# Antibody variants against desulfoferrodoxin

Target, desulfoferrodoxin: MTNKLDIFKCNVCGNIVEVVLSGGGELVCCNQPMELVVPKTSVESGEKHIPVLEENGDDKTVRVGSMPHPMEDEHYIQFIEVISKDQKWVKRKYLHPHEQPEMKFKCKCDKKFDAFAHCNLHGLWENKFEGENHNGQ

Starting antibody Fv, with heavy (HC) and light (LC) chains each numbered sequentially: VH: QVQLVQSGAEVKKPGASVKVSCKAFGYTFNNYFIHWVRQAPGQGLEWVGWISFKRGSTNYAQKFQGRVTMTRDTSISTAYMELSRLRSDDTAVYYCARSDNTNNLPLKYEYWGQGTMVTVSS VL: DIQMTQSPSSVSASVGDRVTIACRASQSIFSDLNWYQQRPGKAPQLLIYAADSLYSGVPSRFSGSGSGTDFTLTINSLQPEDFATYYCQQSEISPRTFGGGTKLEIK

Predicted starting complex, target first:
Amino acid sequence: MTNKLDIFKCNVCGNIVEVVLSGGGELVCCNQPMELVVPKTSVESGEKHIPVLEENGDDKTVRVGSMPHPMEDEHYIQFIEVISKDQKWVKRKYLHPHEQPEMKFKCKCDKKFDAFAHCNLHGLWENKFEGENHNGQ
Amino acid sequence: QVQLVQSGAEVKKPGASVKVSCKAFGYTFNNYFIHWVRQAPGQGLEWVGWISFKRGSTNYAQKFQGRVTMTRDTSISTAYMELSRLRSDDTAVYYCARSDNTNNLPLKYEYWGQGTMVTVSS
Amino acid sequence: DIQMTQSPSSVSASVGDRVTIACRASQSIFSDLNWYQQRPGKAPQLLIYAADSLYSGVPSRFSGSGSGTDFTLTINSLQPEDFATYYCQQSEISPRTFGGGTKLEIK
């Protein structure tokens, strides 16, 4: 069963897919069901993985994490994704080794989005920022 | 099943160079790393460096920087480590080990070569 | 560089004993820790990866635990073939570093 914007992975080949629109079926890769990726939020292991938000007016910077995550060939953040809380828009920045683990964008959204980061070794991590309503807060 | 086979033992004089090979057999994705690890007699394991088989990029431990060169030949699935200006304390067994960089899976170094003894004696 | 401190450096034990080997990282490595067994004259063999994941074909008497900086390898009910040297290794960042080893000897 799939839902909009679910992320699935294949434990054989490492394919990652995101459900753009759900048909409700079962995703299969390498002759077995794909695993639903549940984003991690654990503080115990999150100091290098959980996205953090820095704001300068409308300029937003999402960094991974409060201590910089490694960005080397074998171990790096592959992408940062920001999804509006109403799921009407998605922004994704792909990263490469030796880049800064960050995404910058402009938004008058006052934390009306959630942030995600995907580590090639440790999977998907999230921070659901508490913020003001887009509709007048 | 991947198997790593290394070149044979070498005896060298101080100041010489040695080049050890590590050939991979079996199924391979092209996105893997070959790590070189050495072990002096009676001592522990010491990391020398890695080479990305796909990209050819390298990373060397600082104590070997300037003396070690890692290369690979993708057409024959072979990695090489060359260590120059040999000293007696370079006497060790040199292992190659492989990590597959299959995205979204934990790193594990499950494939090791049999080791190559390099003896440096005056 | 991340220093890996392994203890004890050696341990004497009898067949059937339970042995615990510790490994400490000088800074957080999350769960990026591997354990290897090395028999004399042989290459290291992977036992545990990602701190607590048992490698295929490794007996269930081996287990790993820990995260962050403090890690443990446990061998329940030692067998004669378990007398070897054990190494931890961090895979968080280059340079990859090993613990000093723990030699497990028969009592």

All structures and outcomes below came from computational prediction, and none was measured in an experiment.

## Step 1: LC S31->I

The first replacement put isoleucine at LC S31, a CDR-L1 position that had no consistent contact with the target. The variant ranked far higher than the start and became the best design so far.

LC I31 only grazed target H122, but its neighbour LC F30 now rested against target G46, and the LC G68 backbone formed a hydrogen bond to target S45. Some packing by CDR-H3 and CDR-L3 was lost. The branched, nonpolar side chain may have helped mostly by settling its loop against the target.

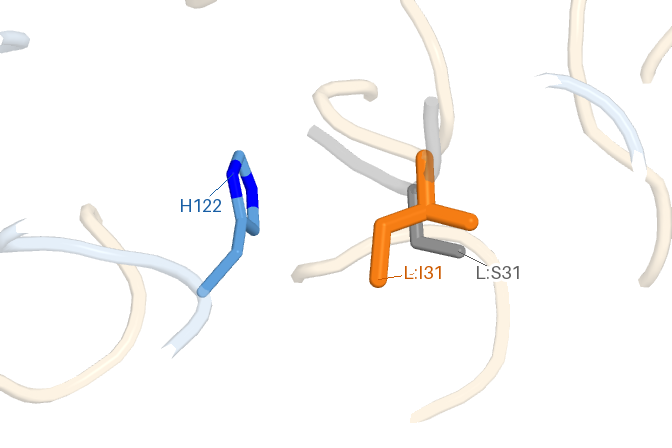
LC S31->I beside target H122, with the old side chain in gray, the new one in orange and the target in blue. Each close-up shows one of several predicted models, with close polar atoms joined by dashes; the text goes by what most predictions agree on, which may be fewer bonds.

## Step 2: HC S99->Y

HC S99, in CDR-H3, made a hydrogen bond to target E74 and was replaced with tyrosine. Predicted binding was essentially unchanged, so serine stayed.

Tyrosine also hydrogen-bonded to E74 and packed against it too. There appeared to be room for a large side chain here, but little benefit from bulk alone.

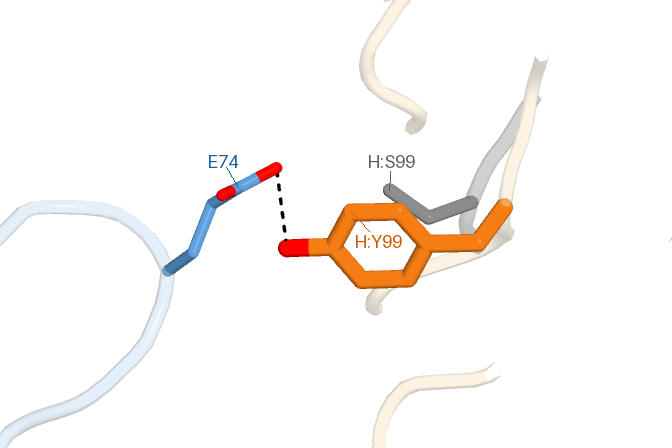
HC S99->Y with target E74.

## Step 3: LC F30->S

The ring of LC F30, in CDR-L1, lay against target V43, S45, G46, H49, H122 and W125. With serine in its place, the modelled interaction became much weaker, and phenylalanine was retained.

Serine made only slight contact with target S45, and the LC G68 hydrogen bond to that residue disappeared. A small polar group probably could not cover the broad, partly aromatic surface that the ring had occupied.

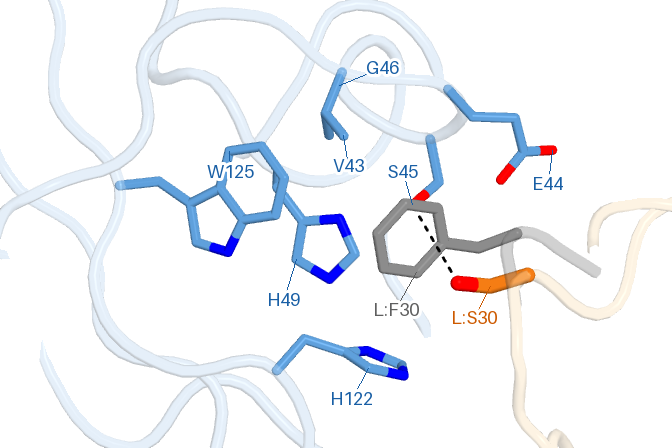
LC F30->S among target V43, E44, S45, G46, H49, H122 and W125.

## Step 4: HC L105->Q

Glutamine replaced HC L105, a CDR-H3 residue that brushed target N120 and L121. This was predicted to improve binding and was carried forward.

Glutamine touched the same residues just as lightly, so these contacts did not explain the gain. In later models it hydrogen-bonded to the backbone of target N11, which suggests that an amide suited this polar surface.

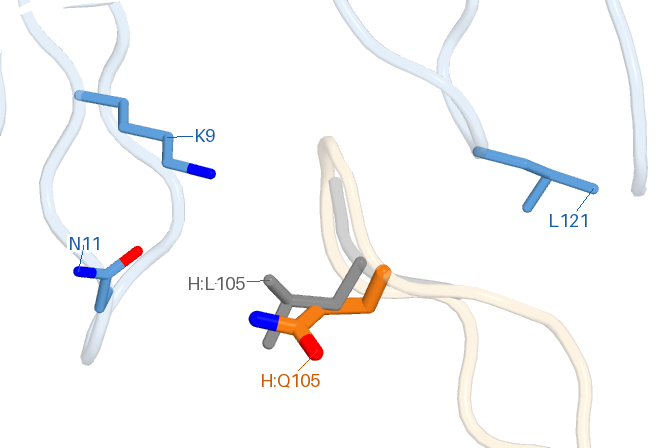
HC L105->Q near target K9, N11 and L121.

## Step 5: HC F29->L and HC T102->I

Two replacements came together. Leucine replaced HC F29 in CDR-H1, which had no stable target contact, and isoleucine replaced HC T102 in CDR-H3, which just reached target N120. The pair ranked higher, and both entered the best design so far.

HC L29 lightly contacted target V12, C13 and C30, while HC I102 skimmed target C10 through G14, plus N120. Nearby, HC N103 gained packing against target I16, and HC N104 gained a backbone hydrogen bond to target K9 and contact with G123. CDR-H3 may have seated more closely, but neither replacement could be credited alone.

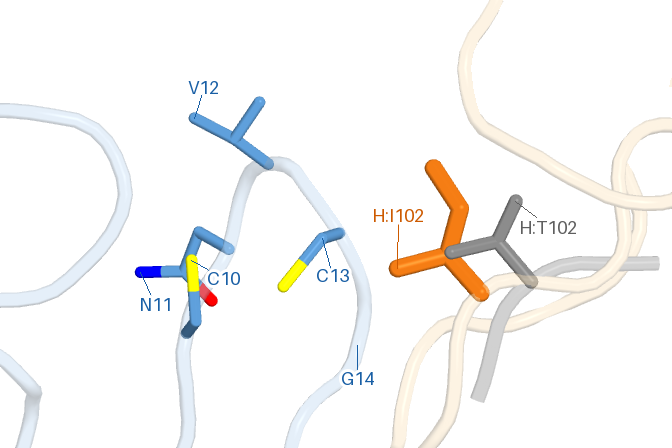
HC T102->I alongside target C10, N11, V12, C13 and G14.

## Step 6: HC Y109->G

HC Y109, in CDR-H3, had only marginal contact with target E74. Changing it to glycine was expected to reduce affinity sharply, and the tyrosine was kept.

Glycine had no lasting target contact. The hydrogen bonds from HC S99 to target E74 and from HC Q105 to target N11 vanished, and HC N104 traded packing on target K9 for L121 and H122. Tyrosine probably supported the loop's shape, which flexible glycine could not do.

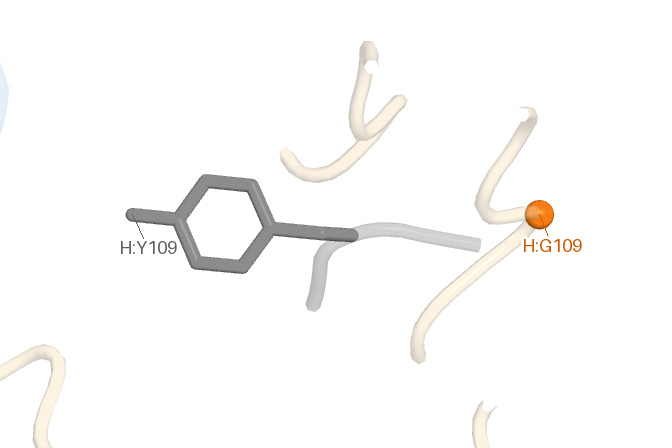
HC Y109->G, with the old binder laid onto the new pose and no target residue close enough to draw.

## Step 7: HC L107->T and LC D32->I

HC L107, in CDR-H3, sat against target E74 and L121, and LC D32, in CDR-L1, hydrogen-bonded to target H122. They became threonine and isoleucine, respectively. The variant ranked far lower, and neither replacement was adopted.

HC T107 scarcely reached L121, while LC I32 leaned on H122 without a hydrogen bond. HC W50 shifted from target D73 to E74, and HC S99 lost its bond to E74. Reduced nonpolar packing, the missing aspartate bond or both could have been responsible.

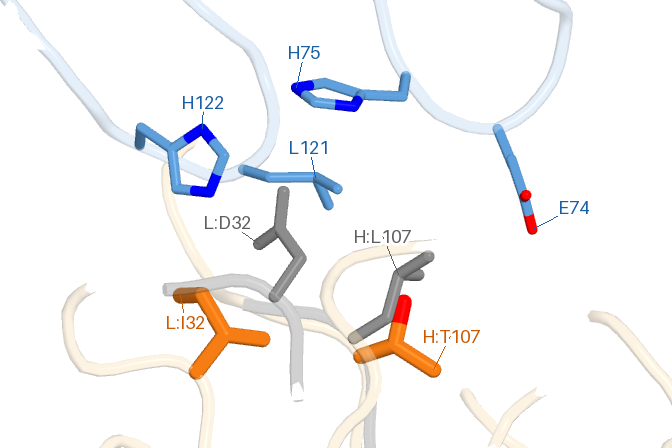
HC L107->T and LC D32->I with target E74, H75, L121 and H122.

## Step 8: LC S94->G

LC S94, in CDR-L3, hydrogen-bonded to target E72 through both backbone and side chain. Replacing it with glycine left the modelled interaction about as strong as before, and serine remained.

Glycine preserved the backbone bond, and LC I93 gained contact with target P70. The serine hydroxyl therefore seemed dispensable.

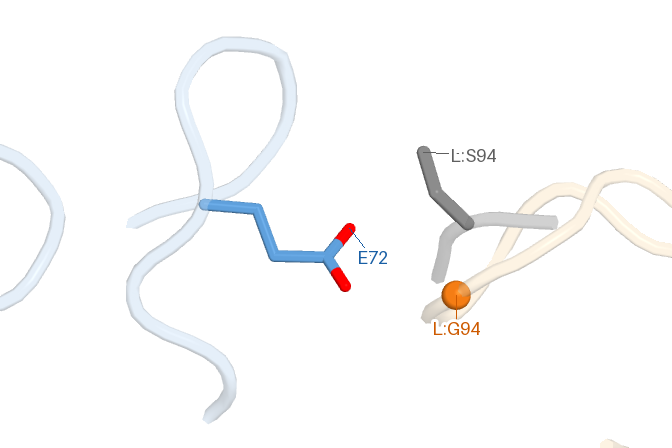
LC S94->G next to target E72.

## Step 9: LC F30->N

Asparagine was placed at LC F30, whose ring then covered target S45, G46, H49, H122 and W125. The replacement was predicted to impair binding and was dropped.

Asparagine hydrogen-bonded to the backbone of target S45, but the ring's packing was gone, as was the LC G68 bond to S45. Together with step 3, this suggested that the patch favored a broad nonpolar face over a smaller polar group, even one that found a bonding partner.

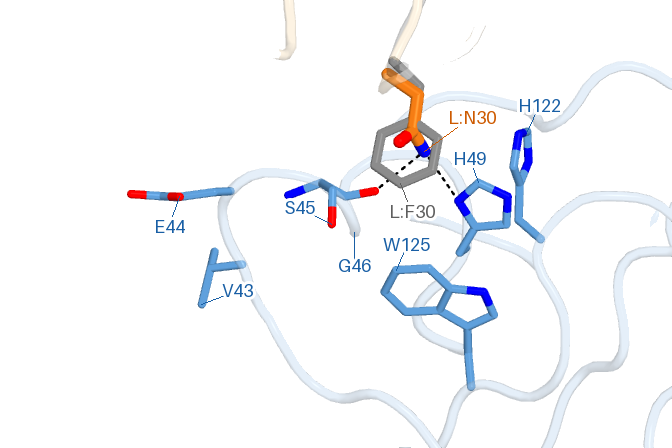
LC F30->N among target V43, E44, S45, G46, H49, H122 and W125.

## Step 10: HC S99->R

HC S99, still hydrogen-bonded to target E74, was changed to arginine. The modelled interaction got stronger, making this the best design so far.

Arginine formed a salt bridge with E74. HC N104 also gained a hydrogen bond to the backbone of target G123, although some contacts were lost, including that of HC F33 with target D73. Since bulky, neutral tyrosine had made no difference, the positive charge was the likely advantage.

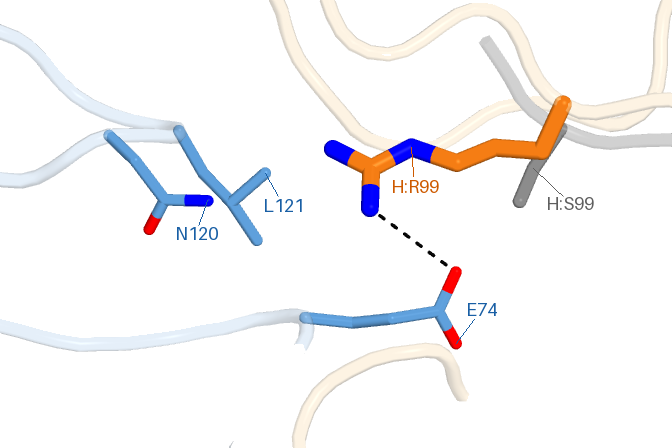
HC S99->R with target E74, N120 and L121.

## Step 11: HC W50->K

In CDR-H2, HC W50 lay against target D73. A variant with lysine here ranked about the same, so tryptophan stayed.

Lysine made salt bridges with target D73 and E74 and packed against E74. These may only have offset the loss of the ring and the cost of removing water from charged groups.

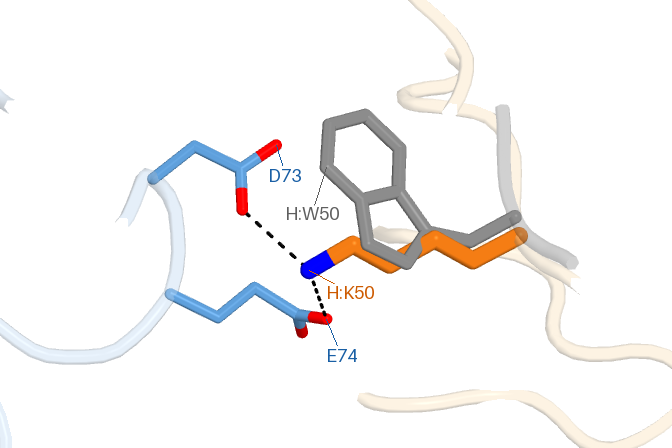
HC W50->K beside target D73 and E74.

## Step 12: HC I102->W

Tryptophan replaced HC I102, which lay loosely along target C10 through G14 and N120. A large drop in affinity was predicted, and isoleucine was retained.

Tryptophan kept only a faint contact with N120. Further along CDR-H3, HC N103 lost its packing on target G14, HC N104 its backbone bond to target K9, and HC Q105 its bond to target N11. The large ring probably did not fit and disturbed its neighbours.

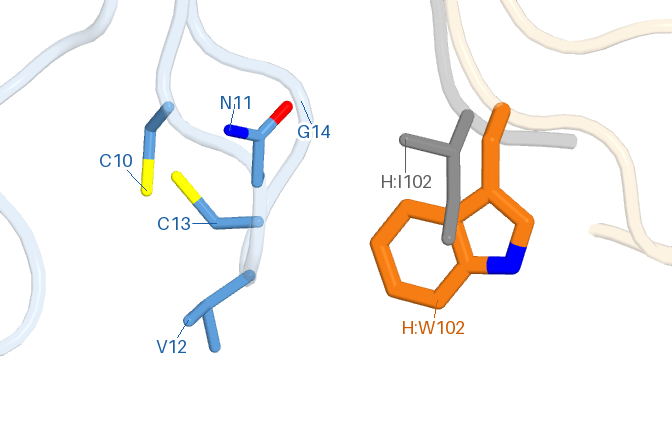
HC I102->W alongside target C10, N11, V12, C13 and G14.

## Step 13: LC S94->D

LC S94, whose backbone hydrogen-bonded to target E72, became aspartate. The variant ranked far below the best design so far and was set aside.

The backbone bond survived, but the new carboxylate sat close to that of E72. The salt bridge from HC R99 to target E74 was lost, along with other CDR-H3 contacts. Because glycine had been tolerated, charge repulsion was a likelier cause than loss of the hydroxyl.

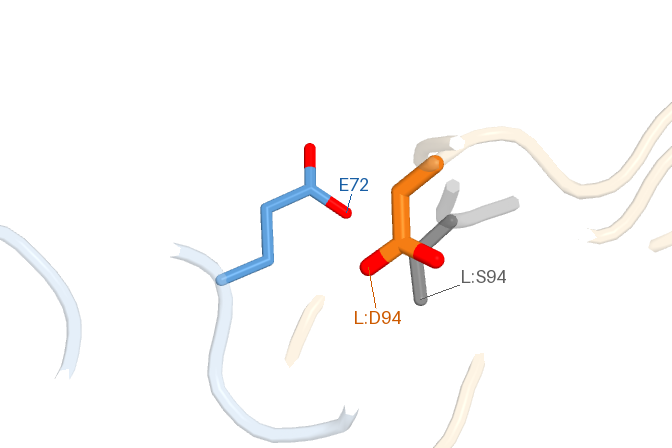
LC S94->D next to target E72.

## Step 14: HC R99->M

Methionine replaced HC R99, which formed a salt bridge with target E74. This was expected to reduce affinity, so arginine was kept.

Methionine only grazed E74, and HC N104 lost contacts with target K9 and G123, while new hydrogen bonds formed to target H118 and N120. A long but neutral side chain did not match arginine, which again pointed to charge.

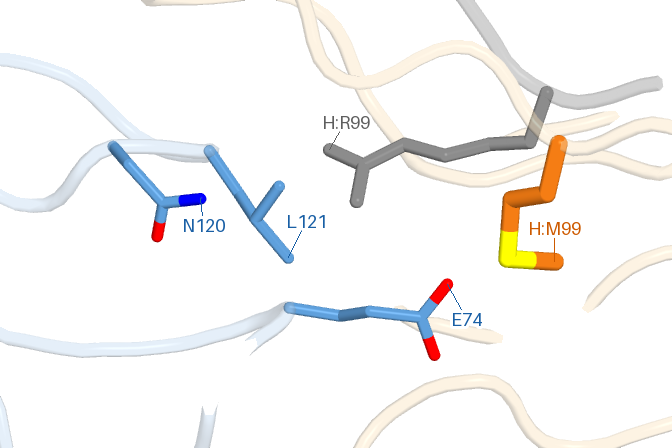
HC R99->M with target E74, N120 and L121.

## The final design and what the target favored

The best design overall came from step 10 and ranked far higher than the start. It carried LC S31->I, HC F29->L, HC S99->R, HC T102->I and HC L105->Q, and its interface was predicted with confidence.

Final sequence: VH: QVQLVQSGAEVKKPGASVKVSCKAFGYTLNNYFIHWVRQAPGQGLEWVGWISFKRGSTNYAQKFQGRVTMTRDTSISTAYMELSRLRSDDTAVYYCARRDNINNQPLKYEYWGQGTMVTVSS VL: DIQMTQSPSSVSASVGDRVTIACRASQSIFIDLNWYQQRPGKAPQLLIYAADSLYSGVPSRFSGSGSGTDFTLTINSLQPEDFATYYCQQSEISPRTFGGGTKLEIK

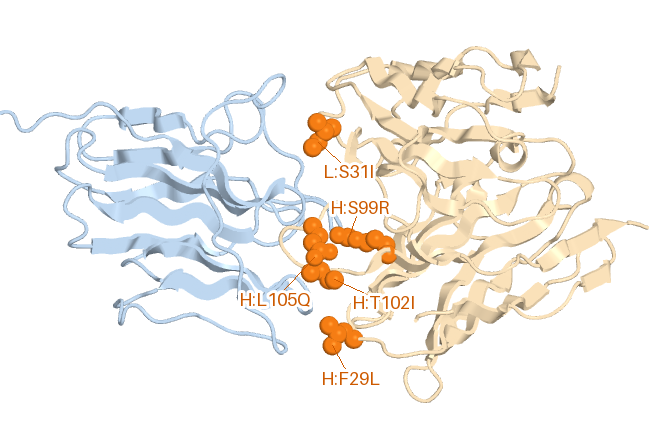
The whole final complex, with the target in pale blue, the binder in pale orange and side chains that differ from the start as orange spheres.

The predictions favored an aromatic ring at LC 30, over the target patch around S45, H49, H122 and W125, with isoleucine beside it at LC 31. At the target's acidic E72 to E74 stretch, they favored arginine at HC 99, which joined LC R96 and HC H35 around E74. A further positive charge at HC 50 added nothing, and LC 94 accepted small neutral residues that bonded through the backbone.

In CDR-H3, the models preferred glutamine at HC 105, next to the hydrogen-bonding HC N103 and HC N104, which were never varied. Isoleucine at HC 102 was favored together with leucine at HC 29. The predictions also supported keeping HC Y109, despite its slight contact, and the pair of HC L107 and LC D32. They argued against small polar residues at LC 30, a negative charge at LC 94, a bulky ring at HC 102, glycine at HC 109 and removal of the positive charge at HC 99.